The starting design is an antibody Fv set against phosphoribosyl-ATP pyrophosphatase from a Planctomycetales bacterium, where it spans a loop and the neighboring helices. All structures and effects on binding described here are computed, and none has been measured in a laboratory.

Target sequence: MNESLQVLRRLANVIDQRYRQRPPDSYTTLLFNSGPENIVAKFSEEAAELVEAAREEKGPQGAGRAERVRDEAADVLFHLLVLLRDAQVPLDDVCQELVRREGQSGLTPPPPSDPS

Starting design: VH: QVQLQQSDAELVKPGASVKISCKASGYTGIMLFLHWVKQKPEQGLEWIGYINLNTGRAKYNEKFKGKATLTADKSSSTAYMQLNSLTSEDSAVYFCKMIPSPYWGQGTTLTVSS VL: DIVMTQSQKFMSTSLGNRVSVTCKASQNVPTLLAWFQQKPGQSPKTLIYSVSRRASGVPDRFTGSGSGTDFTLTINNVQSEDLAEYFCQQETLDGLTFGGGTKLEIK

In silico complex, binder last:
């Protein structure tokens, strides 16, 4: 697959190693050691920061809006992967659920363009 | 191999402002947080706040809101702390500390004197 | 906010002895407790993290223990280079808090 999507798989693998090994100089270790309630709270905080960046209602306006949304989204993806690992949910399982929703298998024709 | 290099000592007058830098090198992790700590002789250590070098977002100890402003330059992996309206109470050694690194910066001594 | 208390401000001991530095937290801090050493005019040096894990390069004579709100740094076979101040530190996602320090003198 393309290189940019593979970074998510590599990151998930690194996070799994951090979960198992708990090296002392890793921020990921700090997250896992803080426990599930703090992992959830941190994800909520990062999600709110992304929402704020996307809204831009009270922030400065400039050439940096897209960059700020990109940077906050990267933090959200990272914290989502930590949350998934703590909950014992592999990234591949999440992806397979999305693949299942796309599925067109069976005896029926291709899905209608406008289902209800 | 992680190194935190802080700017040189400062001697300043009351009422002025100062900006202290901390440049991180040798760090390879994806998440980069840099904490600032104040140490006065015989008064111990105080946490000032941290900055996320990836996003530029800062969080402050309530005691230092209005006194300290944390900023960052992501391209140079450098954090900055500006201290405003200086008084003799701001005379201290200021350290940066990277989380999750076991290493501390070498310290920047600030002397506020008339 | 969590308050970290080191009730012993000053301790004196002899070479080869065993000494214990204590730290009490105002709330339960089971996994994010660290100890660091600071010598006069130097930067702090982390000795112990996660209550009991030694940082790389730290001699085996330094050990950390405790749980809940009560934590101890134990220095076995005290050496002359252990003349320093020792601090406990709580590290969270939301900040750092520090004990007041314990100065160790070696006679």
């Amino acid at each position: 697959m393309n290189e940019s999507l593979q970074v998510l798989r590599r990151l998930a693998n690194v996070i799994d190693q951090r979960y198992r090994q708990r090296p002392p100089d890793s921020y990921t270790t700090l997250l896992f050691n803080s426990g599930p309630e703090n992992i959830v709270a941190k994800f909520s905080e990062e999600a709110a920061e992304l929402v704020e960046a996307a809204r831009e209602e009270k922030g400065p306006q400039g050439a940096g809006r897209a960059e700020r949304v990109r940077d906050e989204a990267a933090d959200v993806l990272f914290h989502l992967l930590v949350l998934l690992r703590d909950a014992q949910v592999p990234l591949d399982d999440v992806c397979q659920e999305l693949v299942r929703r796309e599925g067109q298998s069976g005896l029926t024709p291709p899905p209608p363009s406008d289902p209800s | 191999q992680v190194q935190l290099q802080q700017s040189d000592a400062e001697l300043v007058k009351p009422g002025a402002s100062v900006k202290i830098s901390c440049k991180a090198s040798g760090y390879t992790g994806i998440m980069l947080f840099l904490h600032w700590v104040k140490q006065k002789p015989e008064q111990g250590l105080e946490w000032i706040g941290y900055i996320n070098l990836n996003t530029g977002r800062a969080k402050y100890n309530e005691k230092f809101k209005g006194k300290a402003t944390l900023t960052a330059d992501k391209s140079s992996s450098t954090a900055y702390m500006q201290l405003n309206s200086l008084t003799s109470e701001d005379s201290a050694v200021y350290f940066c500390k990277m989380i999750p690194s076991p290493y501390w910066g070498q310290g920047t001594t600030l002397t506020v004197s008339s | 906010d969590i308050v970290m208390t080191q009730s012993q401000k000053f301790m004196s001991t002899s070479l080869g002895n065993r000494v214990s530095v204590t730290c009490k937290a105002s709330q339960n801090v089971p996994t994010l407790l660290a100890w660091f050493q600071q010598k006069p005019g130097q930067s702090p040096k982390t000795l112990i993290y996660s209550v009991s894990r030694r940082a790389s390069g730290v001699p085996d004579r330094f050990t950390g223990s405790g749980s809940g709100t009560d934590f101890t740094l134990t220095i076995n076979n005290v050496q002359s280079e252990d003349l320093a101040e020792y601090f406990c530190q709580q590290e969270t996602l939301d900040g750092l808090t520090f004990g007041g320090g314990t100065k160790l003198e070696i006679k």

Numbering runs sequentially along each chain rather than by an antibody scheme, and binder residues are labeled heavy or light. Heavy I30, M31 and F33 in CDR-H1 cover a hydrophobic patch formed by target L11, Y27 and F78. CDR-H2 faces the acidic target residues E49, E52, D71, E72 and D75. CDR-H3 and CDR-L2 meet the target loop from R22 to S26, while CDR-L1 and CDR-L3 rest on the helical surface around target L30. Each mutant is compared with the baseline, the best design up to that point.

The first mutant combines heavy R57A with light S50L. Heavy R57, in CDR-H2, lies against target E49, hydrogen bonds to its backbone and forms salt bridges with E52 and E72; light S50 grazes target N33. If these replacements are introduced, binding is predicted to weaken. Light L50 reaches target P24, but the alanine scarcely meets the acidic patch, which probably accounts for the loss.

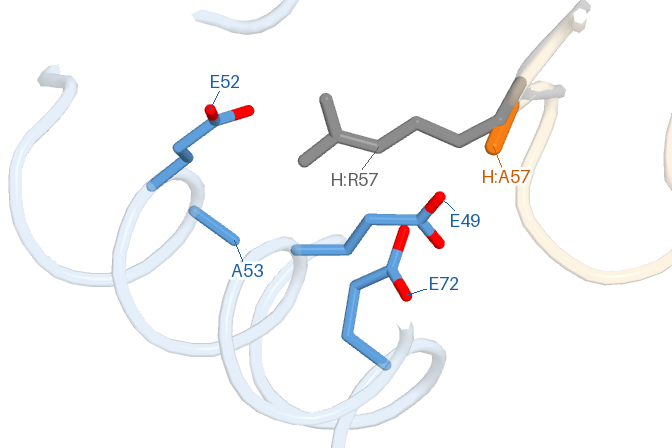
Heavy R57A beside target E49, E52 and E72, with the old side chain gray, the new one orange and the target blue. These views use one predicted model apiece and draw its polar contacts as dashes; only those that persist from model to model count as bonds in the text.

Heavy R57H alters the same arginine, together with light Y49L at a framework position resting on target P24. Once both are in the sequence, predicted affinity is about unchanged, and the baseline stays. The histidine loses the salt bridges but still lies against target E49. The leucine keeps target P24, although light R53 loses its bond to the target R22 backbone. Bulk at heavy 57 may therefore matter more than charge.

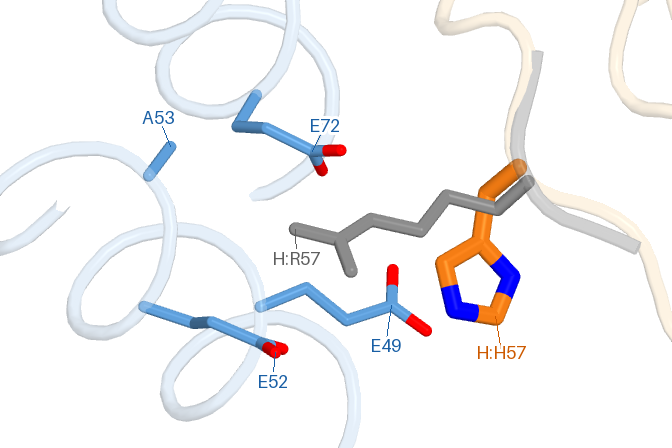
Heavy R57H with target E49, E52, A53 and E72.

Light S50K/L93Y replaces the serine near target N33 and a CDR-L3 leucine nestled among target Y27, L30, L31 and K42. Were the binder to take on this pair, the expected result would be a large loss of binding. The complex cannot be modeled reliably, so new contacts are unknown. Tyrosine may be too large for the leucine's niche, though the lysine could also be responsible.

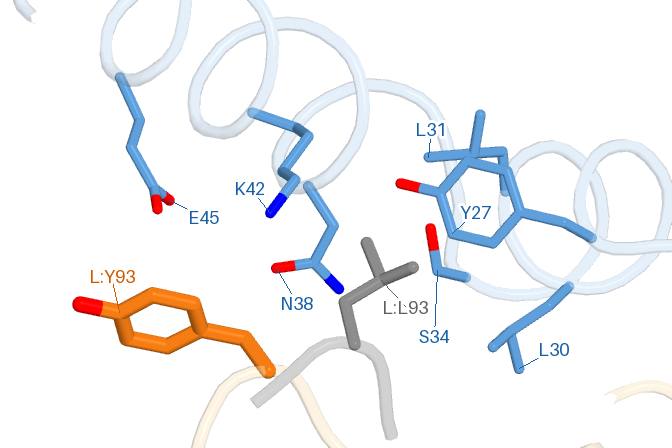
Light L93Y laid onto the baseline pose, among target Y27, L30, L31 and K42.

The next mutant pairs heavy F33W with light T92I. The phenylalanine sits on target Y27, and the threonine brushes target L30. If these are introduced, computed binding stays about the same, and neither is kept. The tryptophan adds target H79 and heavy Y50 gains a hydrogen bond to target E45, but light L93 leaves target L30 and L31. The gains and losses plausibly cancel.

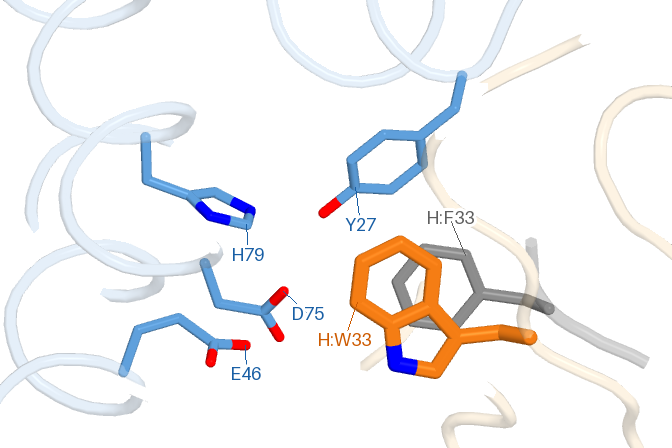
Heavy F33W with target Y27, E46, D75 and H79.

Heavy I30L/T55D changes an isoleucine touching target L11 and a CDR-H2 threonine lying against target D71 and E72. Once the pair is in place, predicted affinity is far lower. No dependable binding geometry emerges. Repulsion between the new aspartate and the acidic patch is a likely cause, although the replacements are not tested separately.

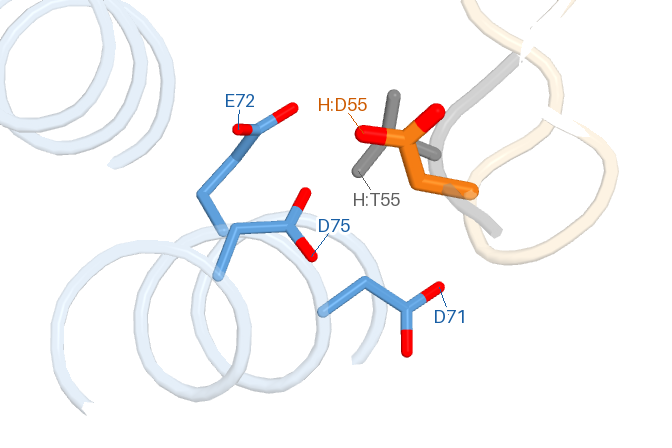
Heavy T55D with target D71, E72 and D75.

Heavy F33Y/P100Q alters the ring on target Y27 and a CDR-H3 proline resting on target D25 and S26. Were the binder to adopt both, modeled binding would improve, and this mutant becomes the baseline. The tyrosine stays on target Y27, which heavy I99 now also contacts. The glutamine hydrogen bonds to the target P24 backbone, pairs main chain to main chain with S26 and reaches L30. Proline lacks a backbone NH, so replacing it may help CDR-H3 bond to the loop.

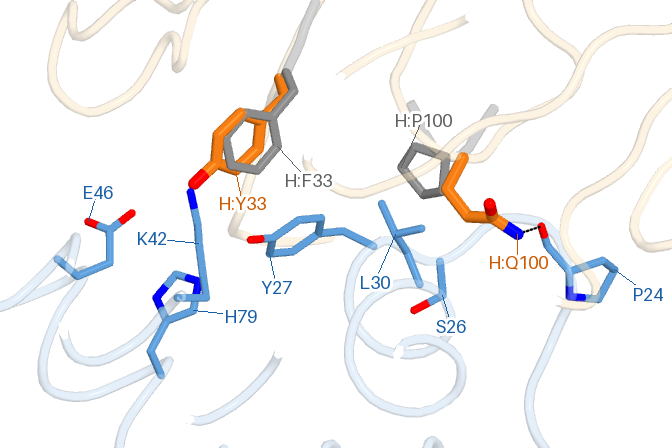
Heavy F33Y/P100Q with target P24, S26, Y27, L30, K42 and E46.

Heavy I30V/M31D comes with light T31L/R53Y. In the baseline, the heavy pair covers target L11, Y27 and F78, light T31 skims target N33, and light R53 leans on target P24. If all four are introduced, binding is predicted to weaken sharply. The binder has no well-defined placement. Burying an aspartate against aromatic rings is a plausible cost, but any of the four could contribute.

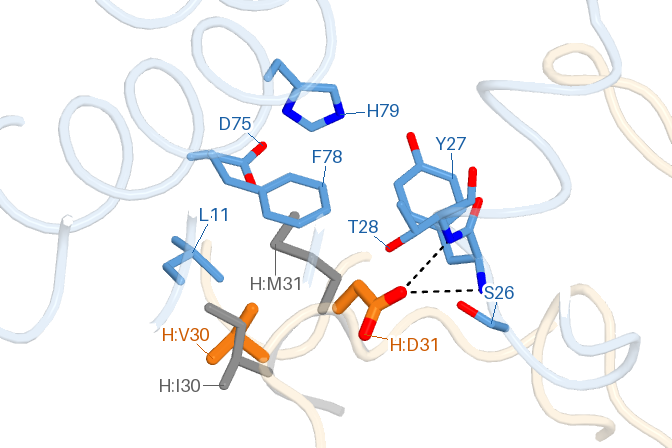
Heavy I30V/M31D with target L11, Y27, D75 and F78.

Heavy Y33R/N54Y replaces the tyrosine on target Y27 and a CDR-H2 asparagine at the edge of target D71 and D75. With both in the sequence, expected affinity is much lower. The modeled complex is too uncertain to assign contacts. Heavy 33 may need an aromatic ring, or a tyrosine at heavy 54 may crowd the acidic surface.

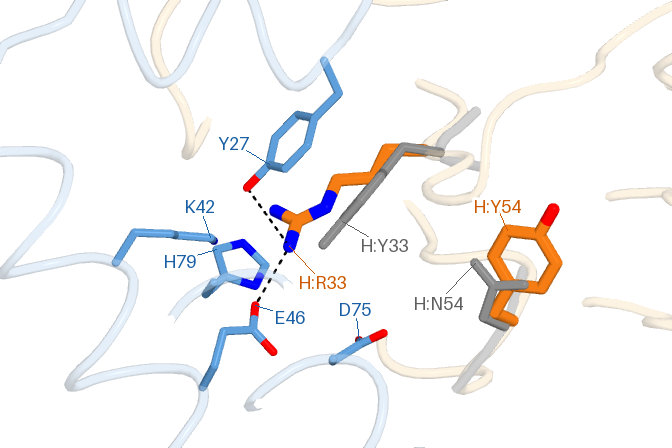
Heavy Y33R/N54Y with target Y27, K42, E46 and D75.

Heavy I30F/Q100F puts phenylalanines in place of the isoleucine on target L11 and F78 and the glutamine bonded to the target loop. Were the binder to carry them, predicted binding would hardly change, so the baseline stands. Heavy F30 keeps the same partners, while heavy F100 trades hydrogen bonds for packing across target P24, S26, T29 and L30. Broader nonpolar contact seems able to stand in for those bonds.

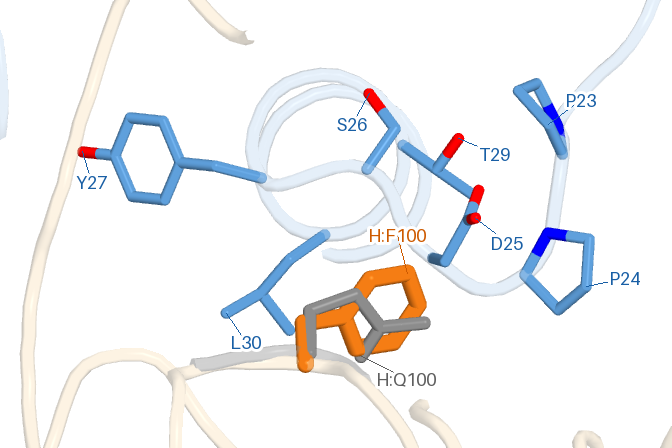
Heavy Q100F with target P24, S26, T29 and L30.

Heavy I99V with light R53K shortens a CDR-H3 residue on target Y27 and L30 and a CDR-L2 residue on target P24. If both are introduced, modeled binding stays about level, and the baseline is retained. The valine only grazes its partners, and the lysine makes no lasting contact, suggesting that the lost packing contributes little.

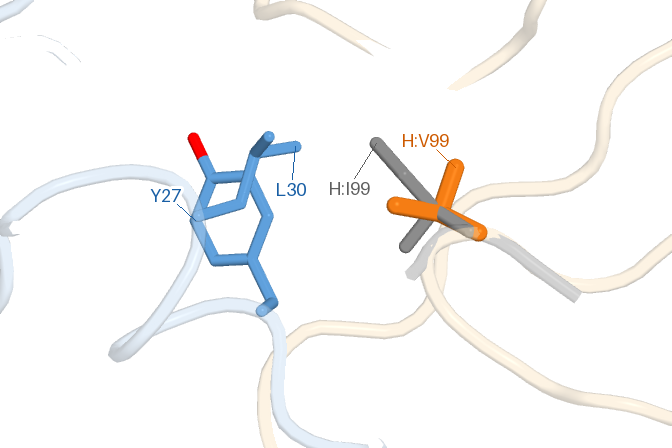
Heavy I99V with target Y27 and L30.

Another mutant joins heavy T55K/I99L to light L32Y/Y49F. Heavy T55 touches target D71 and E72, heavy I99 touches target Y27 and L30, and light L32 and Y49 touch target L30 and P24, respectively. Once these replacements are present, computed affinity is lower. Yet the lysine forms salt bridges with target E46, E49, E72 and D75, and light Y32 bonds to the target P23 backbone. Heavy Q100 does lose its main-chain bond to target S26, and light L93 leaves target N38, but the contacts do not clearly explain the decline.

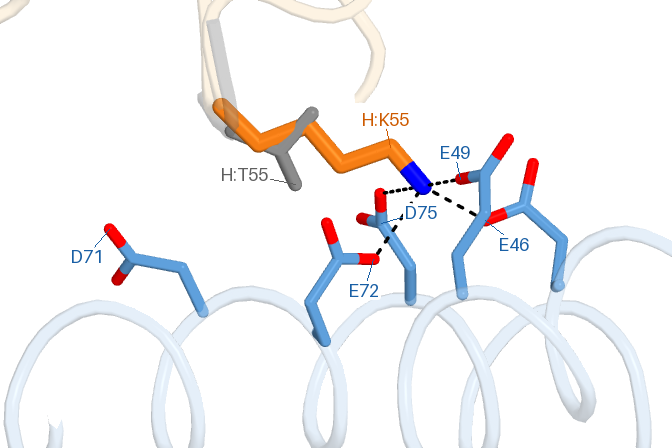
Heavy T55K with target E46, E49, E72 and D75.

Heavy N52I/S101W is combined with light T31I/L93F. Heavy N52 hydrogen bonds to target D75, and light L93 fits among target L30, L31, S34 and N38; heavy S101 and light T31 just reach target D25 and N33, respectively. Were the binder to take on all four, the predicted result would be a large loss of binding. No trustworthy arrangement is found. Isoleucine cannot supply the asparagine's bond, and a ring at light 93 is again suspect, but neither effect is isolated.

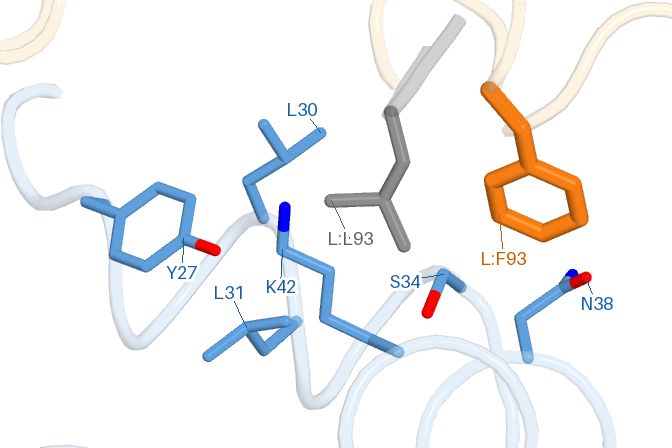
Light L93F laid onto the baseline pose, among target L30, L31, S34 and N38.

Heavy M31I/I99V accompanies light P30N/L32N. Heavy M31 lies on target Y27 and F78, and heavy I99 on target Y27 and L30. In CDR-L1, light P30 skirts target N33 and light L32 contacts target L30. If these replacements are introduced, binding is predicted to improve, and all four enter the baseline. Heavy I31 keeps both aromatic partners and adds target D75. Light N30 hydrogen bonds to the target S34 backbone, light N32 to target N33, and heavy Y33 to target K42 and E46. The new polar contacts are a likelier source of the gain than the valine, which again makes only glancing contact.

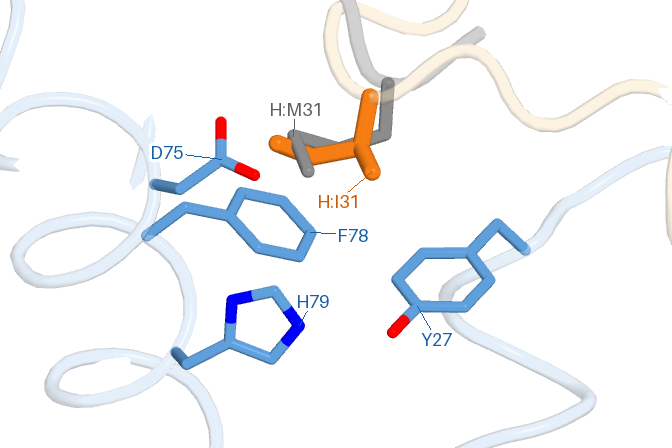
Heavy M31I with target Y27, D75, F78 and H79.

Heavy T55N with light Y49I changes the threonine against target D71 and E72 and the tyrosine on target P24. Once they are in the sequence, expected affinity is lower. The asparagine bonds to target D75 and the isoleucine keeps target P24. However, heavy I30 leaves target L11 and F78, and heavy Y33 loses its bond to target E46. The local gain may come at the expense of how CDR-H1 is seated.

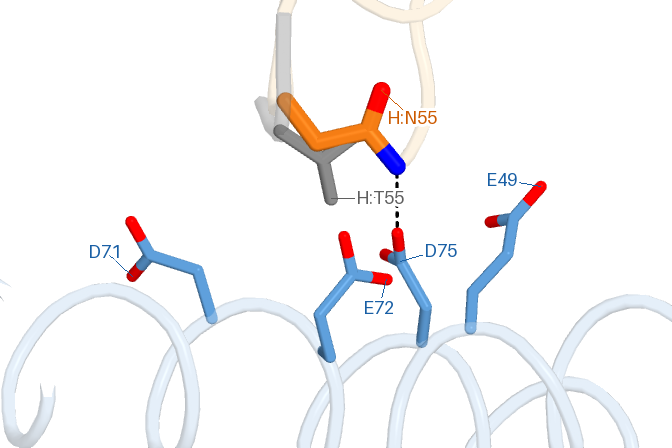
Heavy T55N with target E49, D71, E72 and D75.

Heavy R57S/V99A shrinks the arginine spanning target E49, E52 and E72 and the valine near target Y27 and L30. Were the binder to acquire both, modeled binding would fall steeply. The serine hydrogen bonds to target E49 and E72 but lacks the packing and salt bridges, and the alanine has no stable contact. This fits a need for bulk at heavy 57, though trimming heavy 99 may add to the loss.

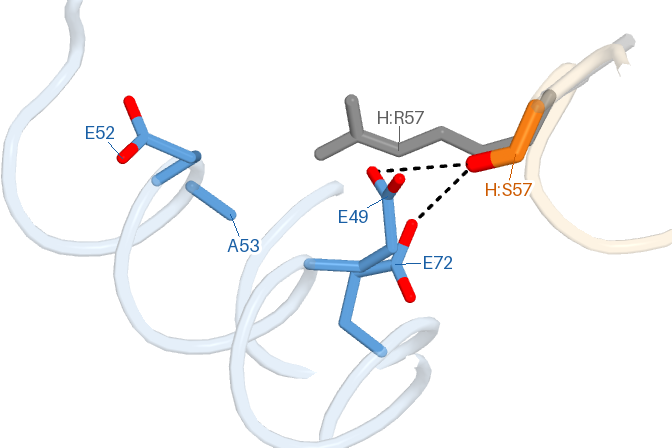
Heavy R57S with target E49, E52, A53 and E72.

Heavy P102R with light A55I replaces a CDR-H3 proline on target D25 and a CDR-L2 alanine with no consistent target contact. If the pair is introduced, predicted binding improves, and both are kept. The arginine forms a salt bridge and a backbone hydrogen bond with target D25, which also gains packing from heavy M98 and a hydrogen bond from heavy S101. The isoleucine settles on target P24. Together they appear to tighten the hold on the loop.

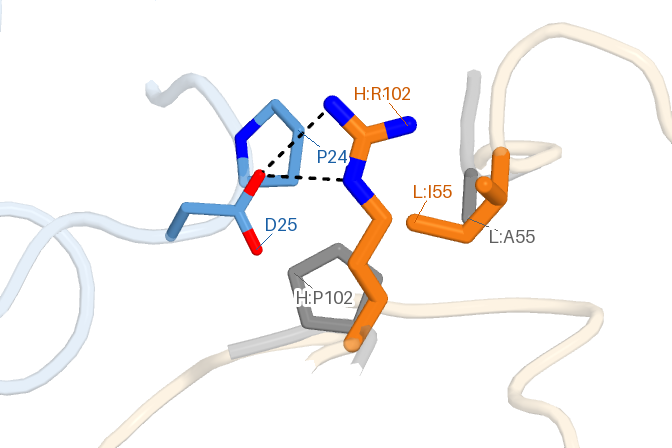
Heavy P102R and light A55I with target P24 and D25.

This mutant is the best design overall, carrying heavy M31I/F33Y/I99V/P100Q/P102R and light P30N/L32N/A55I. It is predicted to bind far better than the starting design, and its interface is modeled with confidence.

Final design: VH: QVQLQQSDAELVKPGASVKISCKASGYTGIILYLHWVKQKPEQGLEWIGYINLNTGRAKYNEKFKGKATLTADKSSSTAYMQLNSLTSEDSAVYFCKMVQSRYWGQGTTLTVSS VL: DIVMTQSQKFMSTSLGNRVSVTCKASQNVNTNLAWFQQKPGQSPKTLIYSVSRRISGVPDRFTGSGSGTDFTLTINNVQSEDLAEYFCQQETLDGLTFGGGTKLEIK

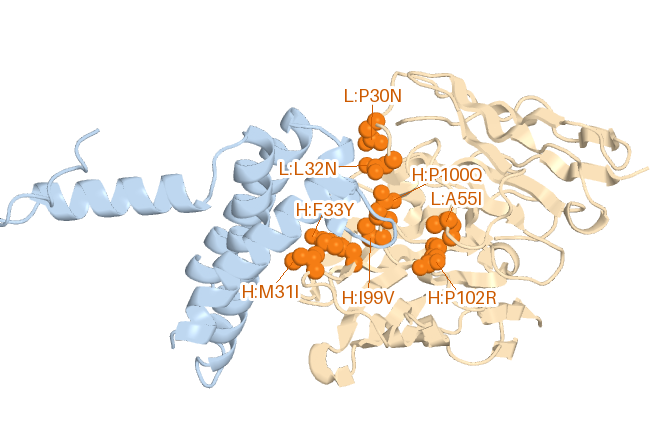
The final complex, with the target pale blue, the binder pale orange and side chains that differ from the start as orange spheres.

Because every mutant combines replacements, preferences at single positions remain inferences. At the target loop, the predictions favor a CDR-H3 able to hydrogen bond, with glutamine at heavy 100 (phenylalanine is tolerated) and arginine at heavy 102 facing target D25, supported by a nonpolar light 55 on target P24. Over target L11, Y27 and F78, they favor hydrophobic residues at heavy 30 and 31 and a ring at heavy 33, where tyrosine can also bond to target K42 and E46. Along target L30 to S34, they favor asparagines at light 30 and 32 and leucine at light 93. At the acidic patch, they favor keeping heavy N52, heavy T55 and a sizable side chain such as arginine or histidine at heavy 57.

The predictions argue against small residues at heavy 57, charges at heavy 31 or 33, aromatic rings at light 93, and aspartate, lysine or asparagine at heavy 55, even when the replacement brings new salt bridges or hydrogen bonds.